# Minibinder interface with Polynucleobacter YfcL

A phenylalanine on a loop, its aromatic ring following a run of small and acidic residues, was the most distinctive feature of this site on the YfcL protein from Polynucleobacter. The target's helices supplied the rest, a mixture of hydrophobic and charged side chains.

Target sequence: MEVNQLTEELNAWVAGDQDTHILIMSFRDACEQARLPQKYSDVLEGILSRLESSSLFTEESCSFSKKDLAAALSLWLEKAQQASMKN

Starting minibinder, 72 residues: SHAIIRALKGIRKMIKAEILRLILQIIAIQLSDEEDEESRKEERRLKRRFREAQRELEIVNALLAEEEAAAN

Co-folded model of the target and the binder:
């Protein structure tokens, strides 16, 4: 799993330097290629669905900001890395 | 009043911080290697608190909308 590359793409996305759809596909591809247990894909899609909804218009009233979603993806990535290293 | 609006915004900020903490805890449990009854109980507890916090946020947002409208 290309953890360093995904981390760089995530940081760029937070900074406004990466397209949201590209970020989504990068995480999906990495999850699929790592052949992780189904629960990893299920959790990932829950996070990614919030990015696709474009509910980031009014950060003050929304449950999640761009930084919050990045924190969730970072945690997922950490756990996914640990799971992929078990073999 | 402006003092009420300021207080409500502070409460909103605290609720949003708690919601983030809850989501991260839920993700950590959902992806943990421990799949025992205690982990499932804790996950259910966190999800209940998360739903409650979301309702609290909706209430605060509604109160802010009323106070900001009345301030104009």
């Amino acid at each position: 799993m290309e953890v360093n590359q995904l981390t760089e793409e995530l940081n760029a996305w937070v900074a406004g330097d990466q397209d949201t759809h590209i970020l989504i596909m990068s995480f999906r591809d990495a999850c699929e290629q790592a052949r992780l247990p189904q629960k990893y894909s299920d959790v990932l899609e829950g996070i990614l669905s919030r990015l696709e909804s474009s509910s980031l218009f009014t950060e003050e009233s929304c449950s999640f900001s761009k930084k919050d979603l990045a924190a969730a993806l970072s945690l997922w990535l950490e756990k996914a890395q640990q799971a992929s290293m078990k073999n | 009043s402006h003092a009420i609006i300021r207080a409500l915004k502070g409460i909103r900020k605290m609720i949003k911080a708690e919601i983030l903490r809850l989501i991260l805890q839920i993700i950590a449990i959902q992806l943990s290697d421990e799949e025992d009854e205690e982990s499932r109980k804790e996950e259910r507890r966190l999800k209940r608190r998360f739903r409650e916090a979301q309702r609290e946020l909706e209430i605060v947002n509604a109160l802010l909308a009323e106070e900001e409208a009345a301030a104009n």

Nothing was tested at the bench, so all structures and effects on binding here are computed predictions.

At the start, binder helix 1 ran from the target loop around F64 to a hydrophobic patch formed by target V43, I47, A72 and L75. The binder's connecting loop met target K39 and K86, and helix 2 returned alongside F64. Each candidate carried binder mutations made on the incumbent, the best design so far, and was compared with it.

## Helix 1, the connecting loop and their flanks

S32A/F50Y weakened the modelled interaction. Binder position 32 kept its hydrogen bond to target K39, which used the binder backbone and needed no serine. On helix 2, Y50 gained a hydrogen bond to target R50 but gave up packing against F64, possibly a poor exchange on an exposed surface.

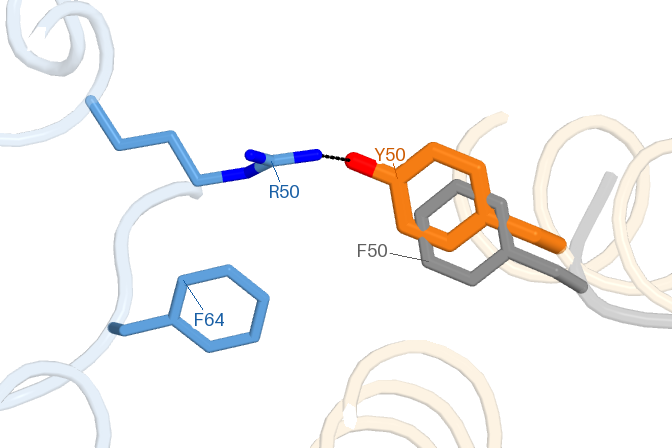
Binder F50Y beside target R50 and F64, with the old side chain in gray, the new one in orange and target residues in blue. Here and below, any dashes link polar atoms that lie close in one sampled model; the text follows the consensus of the predictions, so the two can differ.

With R12L/L31F, predicted affinity fell sharply. Binder R12 had hydrogen-bonded to the backbone of target E60, while L31, at the end of helix 1, had nestled among target K39, Y40, V43, W76 and K79. The candidate could not be placed reliably, so a lost hydrogen bond and an ill-fitting ring were only plausible explanations.

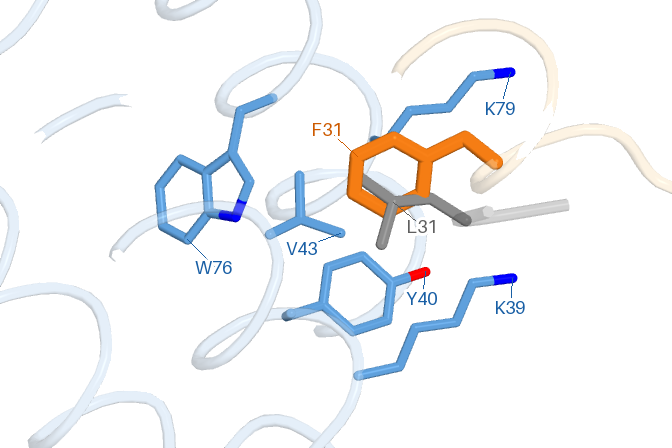
Binder L31F with target K39, Y40, V43, W76 and K79.

The predicted effect of L31V/D33Y was strongly negative. No trustworthy arrangement of the complex emerged. Valine has less reach than leucine and favors helices less, and tyrosine lacks the charge that had paired binder D33 with target K86. Either mutation could have been responsible.

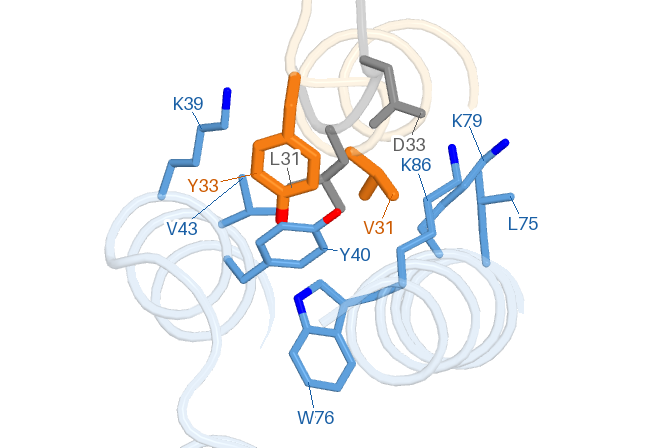
Binder L31V/D33Y with target residues including Y40, V43, W76, K79 and K86.

L20F/I27P was predicted to impair binding. Binder F20 kept contact with target D68 and added A71, and binder F50 picked up target R50. However, I27 had spanned target V43, I47, A72 and L75, whereas P27 reached only L75. Proline also lacks the amide hydrogen that sustains a helix, making it the likelier cause.

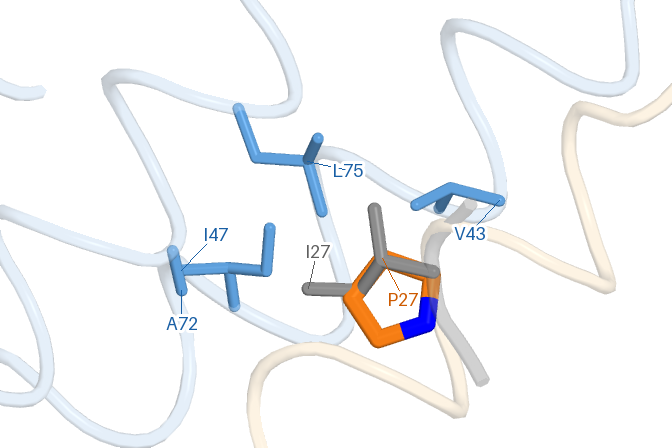
Binder I27P with target V43, I47, A72 and L75.

L31V/L57Y made the modelled interaction much weaker. Binder L57 had rested against target S63, but the new complex was too uncertain to show where tyrosine went. The recurrence of L31V with a different partner suggested, without proving it, that shortening this leucine was costly.

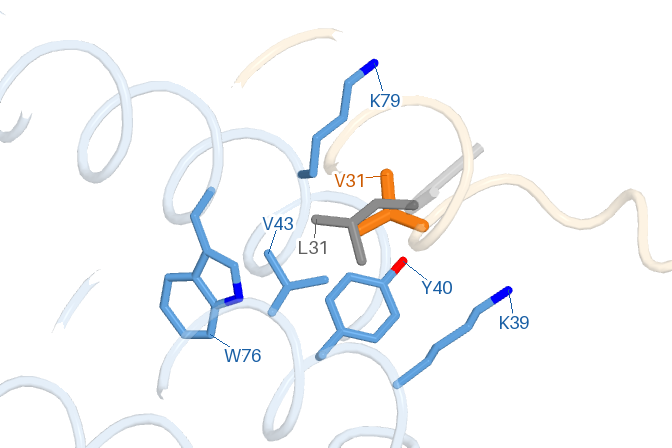
Binder L31V with target K39, Y40, V43, W76 and K79.

I23L/I27K was expected to hurt binding severely. The candidate had no dependable placement. I23L conserved the hydrophobic character facing target F64, whereas I27K put a charge at the position facing the hydrophobic patch. The cost of stripping water from that lysine seemed the better explanation.

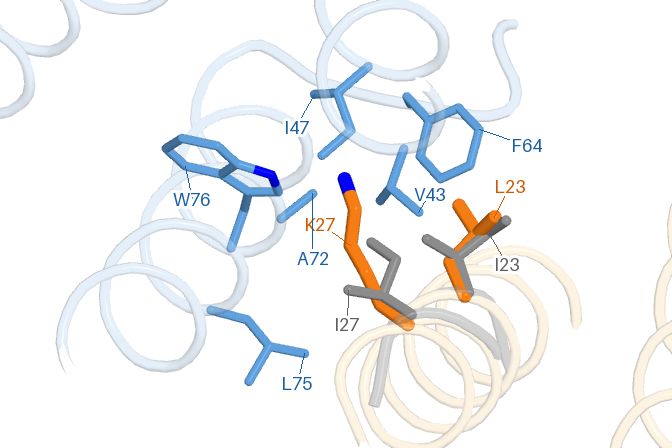
Binder I23L/I27K overlaid on the incumbent's pose, with target V43, I47, F64, A72, L75 and W76.

## Around target R50 and K79, and away from the site

A28E/Q54E raised predicted affinity, and this candidate became the incumbent. Binder A28 had only grazed target L75, and Q54 had scarcely reached target S63. Both glutamates formed salt bridges, E28 with target K79 and E54 with target R50, and binder F50 also settled against R50. Marginal positions on both helices now complemented the target's positive charges, although their separate contributions were unresolved.

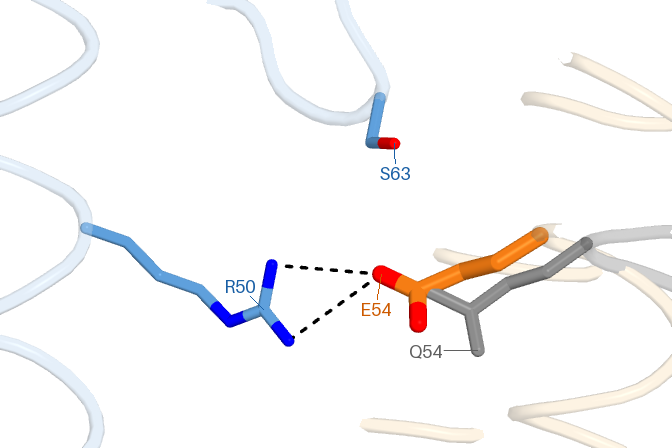
Binder Q54E with target R50 and S63.

I27T/F50Y had a large negative predicted effect. The smaller, polar T27 retained only target A72 from the hydrophobic patch, and Y50 again left target F64 while hydrogen-bonding to R50. The binder shifted, gaining contacts with target L56, E59 and S65, but its I19 came off F64 and its K16 lost hydrogen bonds to the E60 and C62 backbone. The earlier F50Y candidate had suffered less, which pointed tentatively to I27T.

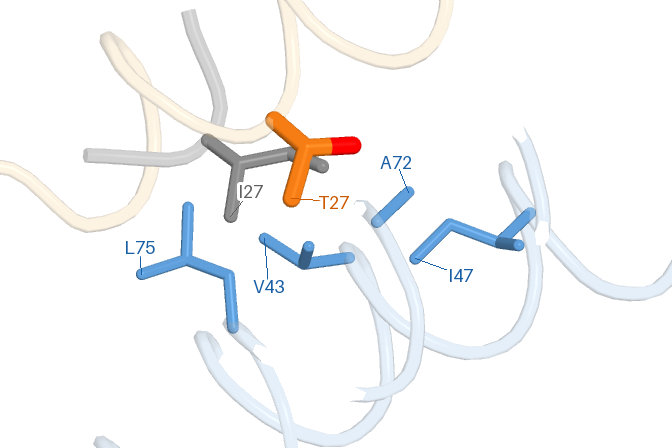
Binder I27T with target V43, I47, A72 and L75.

R21S/K41R left predicted affinity essentially unchanged and was not carried forward. Neither binder position, one on each helix, made a lasting contact with the target before or after mutation.

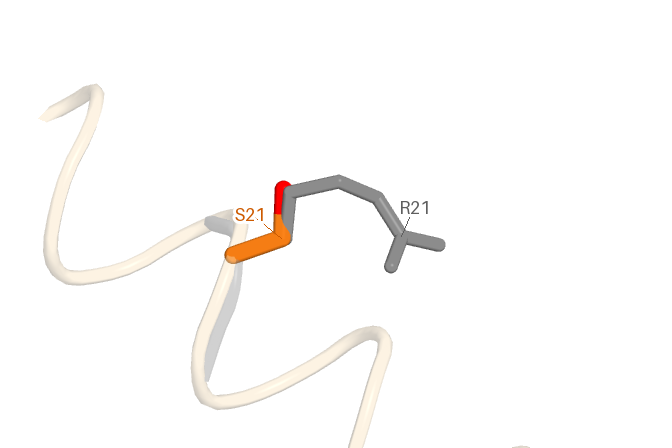
Binder R21S, with no target residue near enough to be drawn.

## The target loop around F64

For R12Y/L57Q, the modelled interaction got weaker. In the incumbent, binder R12 formed a salt bridge with target E60 and L57 leaned on target S63. Neither replacement held a steady contact. Hydrogen bonds from binder K16 to the target backbone at E60 and C62, and from binder N61 to target S61, disappeared too, suggesting that this whole end had loosened.

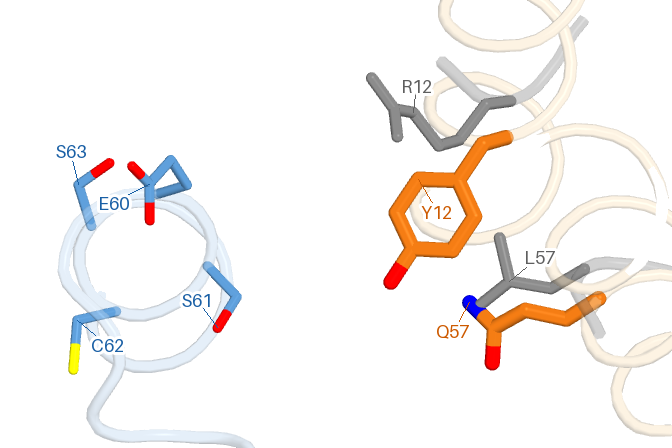
Binder R12Y/L57Q with target E60, S61, C62 and S63.

F50T/L57A lowered predicted affinity. Both mutations took bulk from helix 2: T50 lost target F64 and only brushed R50, while A57 no longer held target S63. Binder K16 also lost its bond to target C62. New packing of binder I23 on target R50 and E28 on target L75 apparently did not compensate.

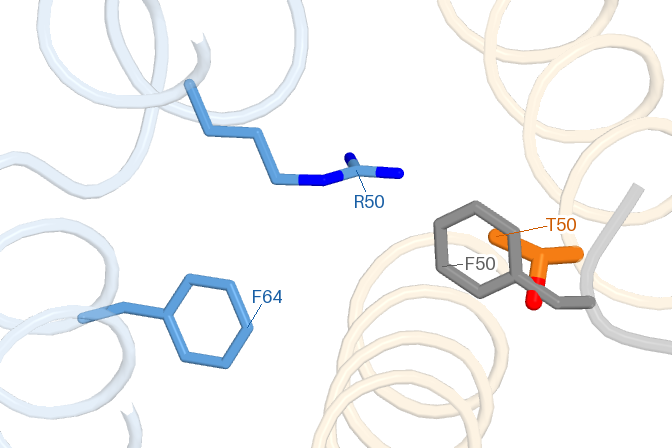
Binder F50T with target R50 and F64.

## The target helix from D68 to K79 and its surroundings

R12N/L31R was predicted to impair binding greatly. Its geometry could not be established, leaving only the old contacts as a guide. Asparagine could not preserve the salt bridge to target E60, and arginine would have brought positive charge to where binder L31 had packed against target K39 and K79.

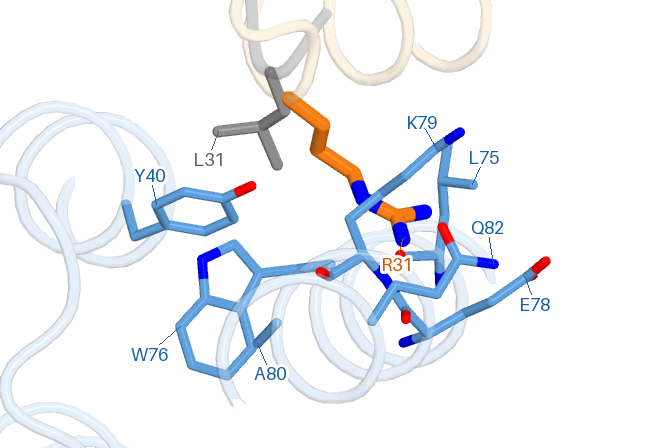
Binder L31R overlaid on the incumbent's pose, with target residues including Y40, L75, W76 and K79.

The predicted effect of L20Q/L24A was negative. Binder L20 had lain against target D68, and L24 against target A72 and L75. Their replacements merely skimmed D68 and L75, respectively. Binder E28 gained packing on L75, but I19 lost target F64. The middle of helix 1 appeared to need substantial nonpolar side chains.

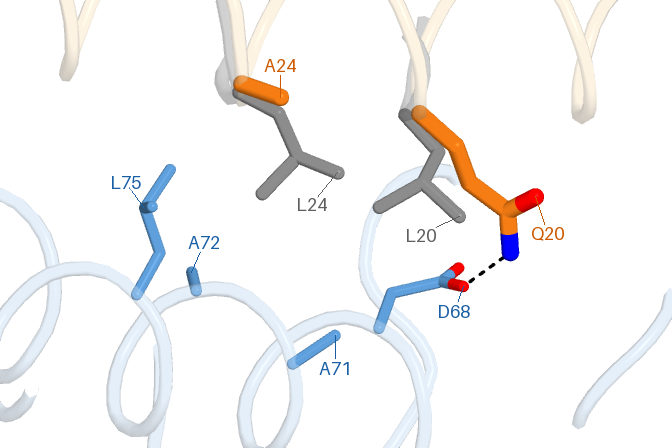
Binder L20Q/L24A with target D68, A71, A72 and L75.

Predicted affinity dropped steeply with L24A/E28R. A24 again made little contact, and R28, though packed against target L75, replaced the salt bridge to target K79 with a like charge nearby. Binder D33 switched from target K86 to K39, and K16 lost its bonds to target E60 and C62. The larger fall than in the previous L24A candidate was consistent with a penalty for reversing the charge.

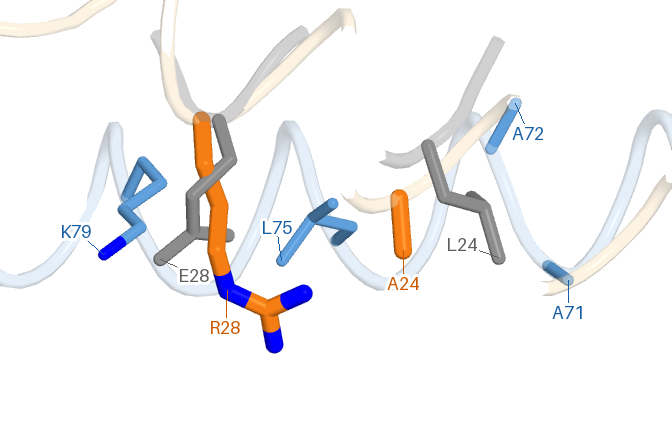
Binder L24A/E28R with target A71, A72, L75 and K79.

S32D/L57F was expected neither to help nor to hurt appreciably, so the incumbent stayed. Binder D32 preserved the backbone hydrogen bond to target K39, and F57 covered target C62 as well as S63. Binder K16 gained packing on S63 but lost its bonds to target E60 and C62, so gains and losses may have cancelled.

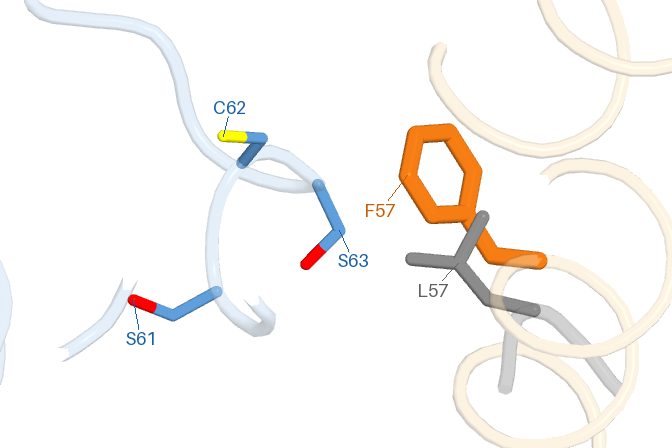
Binder L57F with target S61, C62 and S63.

With L24E/L31M, the modelled interaction became far weaker. No credible binding geometry was found. Glutamate would have been a poor match for nonpolar target A72 and L75, and flexible methionine may not have reproduced the fit of binder L31.

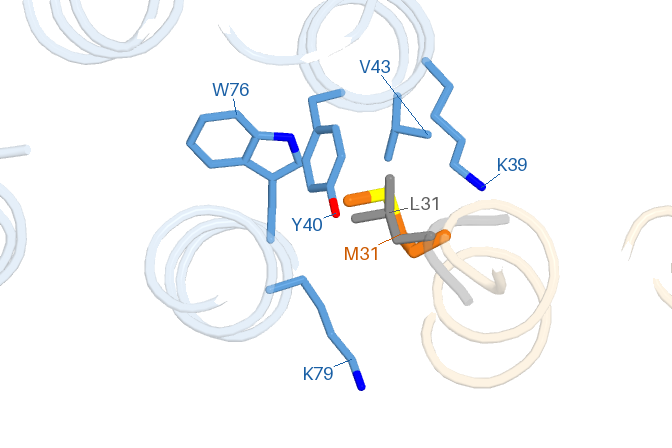
Binder L31M with target K39, Y40, V43, W76 and K79.

## Between target S63 and D68

L20R/E54Y was expected to hurt binding. Binder R20 kept the packing on target D68 and added a salt bridge to it, and L24 gained target A71. Y54, however, lay against target S63 instead of pairing with R50. One reading was that the new salt bridge was worth less than the lost one.

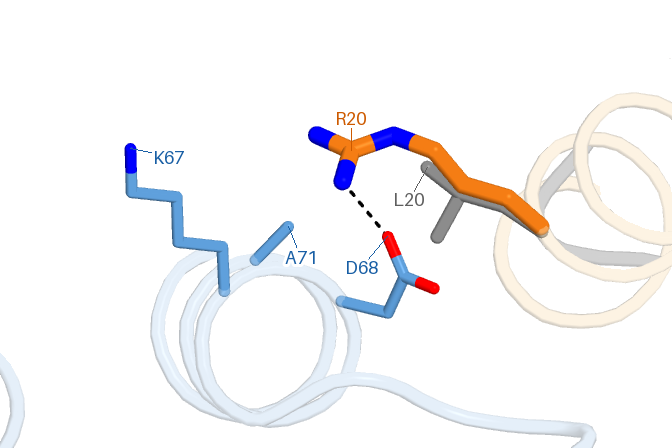
Binder L20R with target K67, D68 and A71.

I19L/E56K was predicted to improve binding and became the incumbent. Leucine branches farther from the backbone than isoleucine, and binder L19 reached target S63 while keeping F64. Binder position 56 had no persistent target contact as either residue. The added packing was the visible explanation, but a longer-range effect of the charge change could not be excluded.

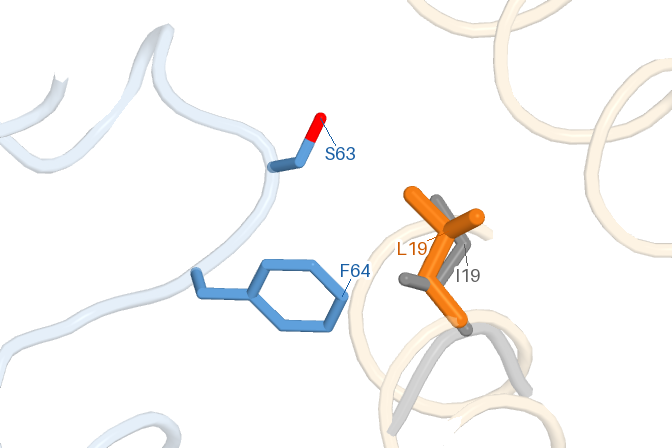
Binder I19L with target S63 and F64.

## The whole interface

The best design carried I19L/A28E/Q54E/E56K. Its modelled interaction was far stronger than the starting design's, and its interface was predicted with confidence.

Final sequence: SHAIIRALKGIRKMIKAELLRLILQIIEIQLSDEEDEESRKEERRLKRRFREAERKLEIVNALLAEEEAAAN

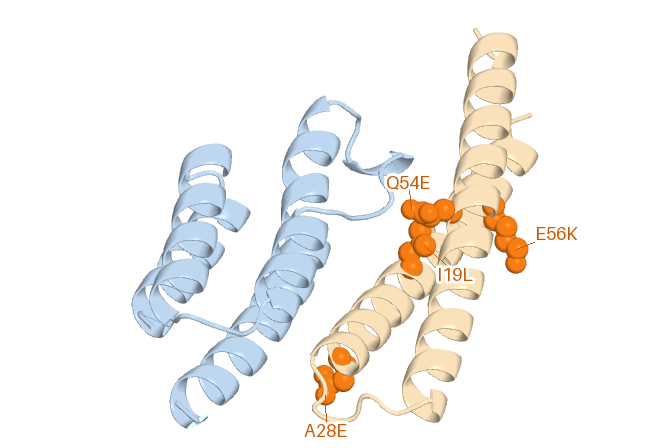
The final complex, with the target in pale blue, the binder in pale orange and side chains that differ from the start as orange spheres.

The predictions favored an aliphatic face on binder helix 1, with L24, I27 and L31 covering the target surface around V43, I47, A72, L75 and W76. Every candidate that altered one of these fared worse, although each carried another mutation too. Around target S63 and F64, they favored hydrophobic binder L19, I23 and F50, with leucine or perhaps phenylalanine at 57, and L20 nearby against target D68.

At the edges, the preferred pattern was complementary charge: binder E28, D33, E35 and E54 facing target K79, K86, K39 and R50, respectively. Binder R12, K16 and N61 supplied polar partners for the target stretch from E59 to C62. The predictions argued against charge, proline or smaller side chains on the aliphatic face, tyrosine or threonine at binder position 50, and positive charge beside target K79.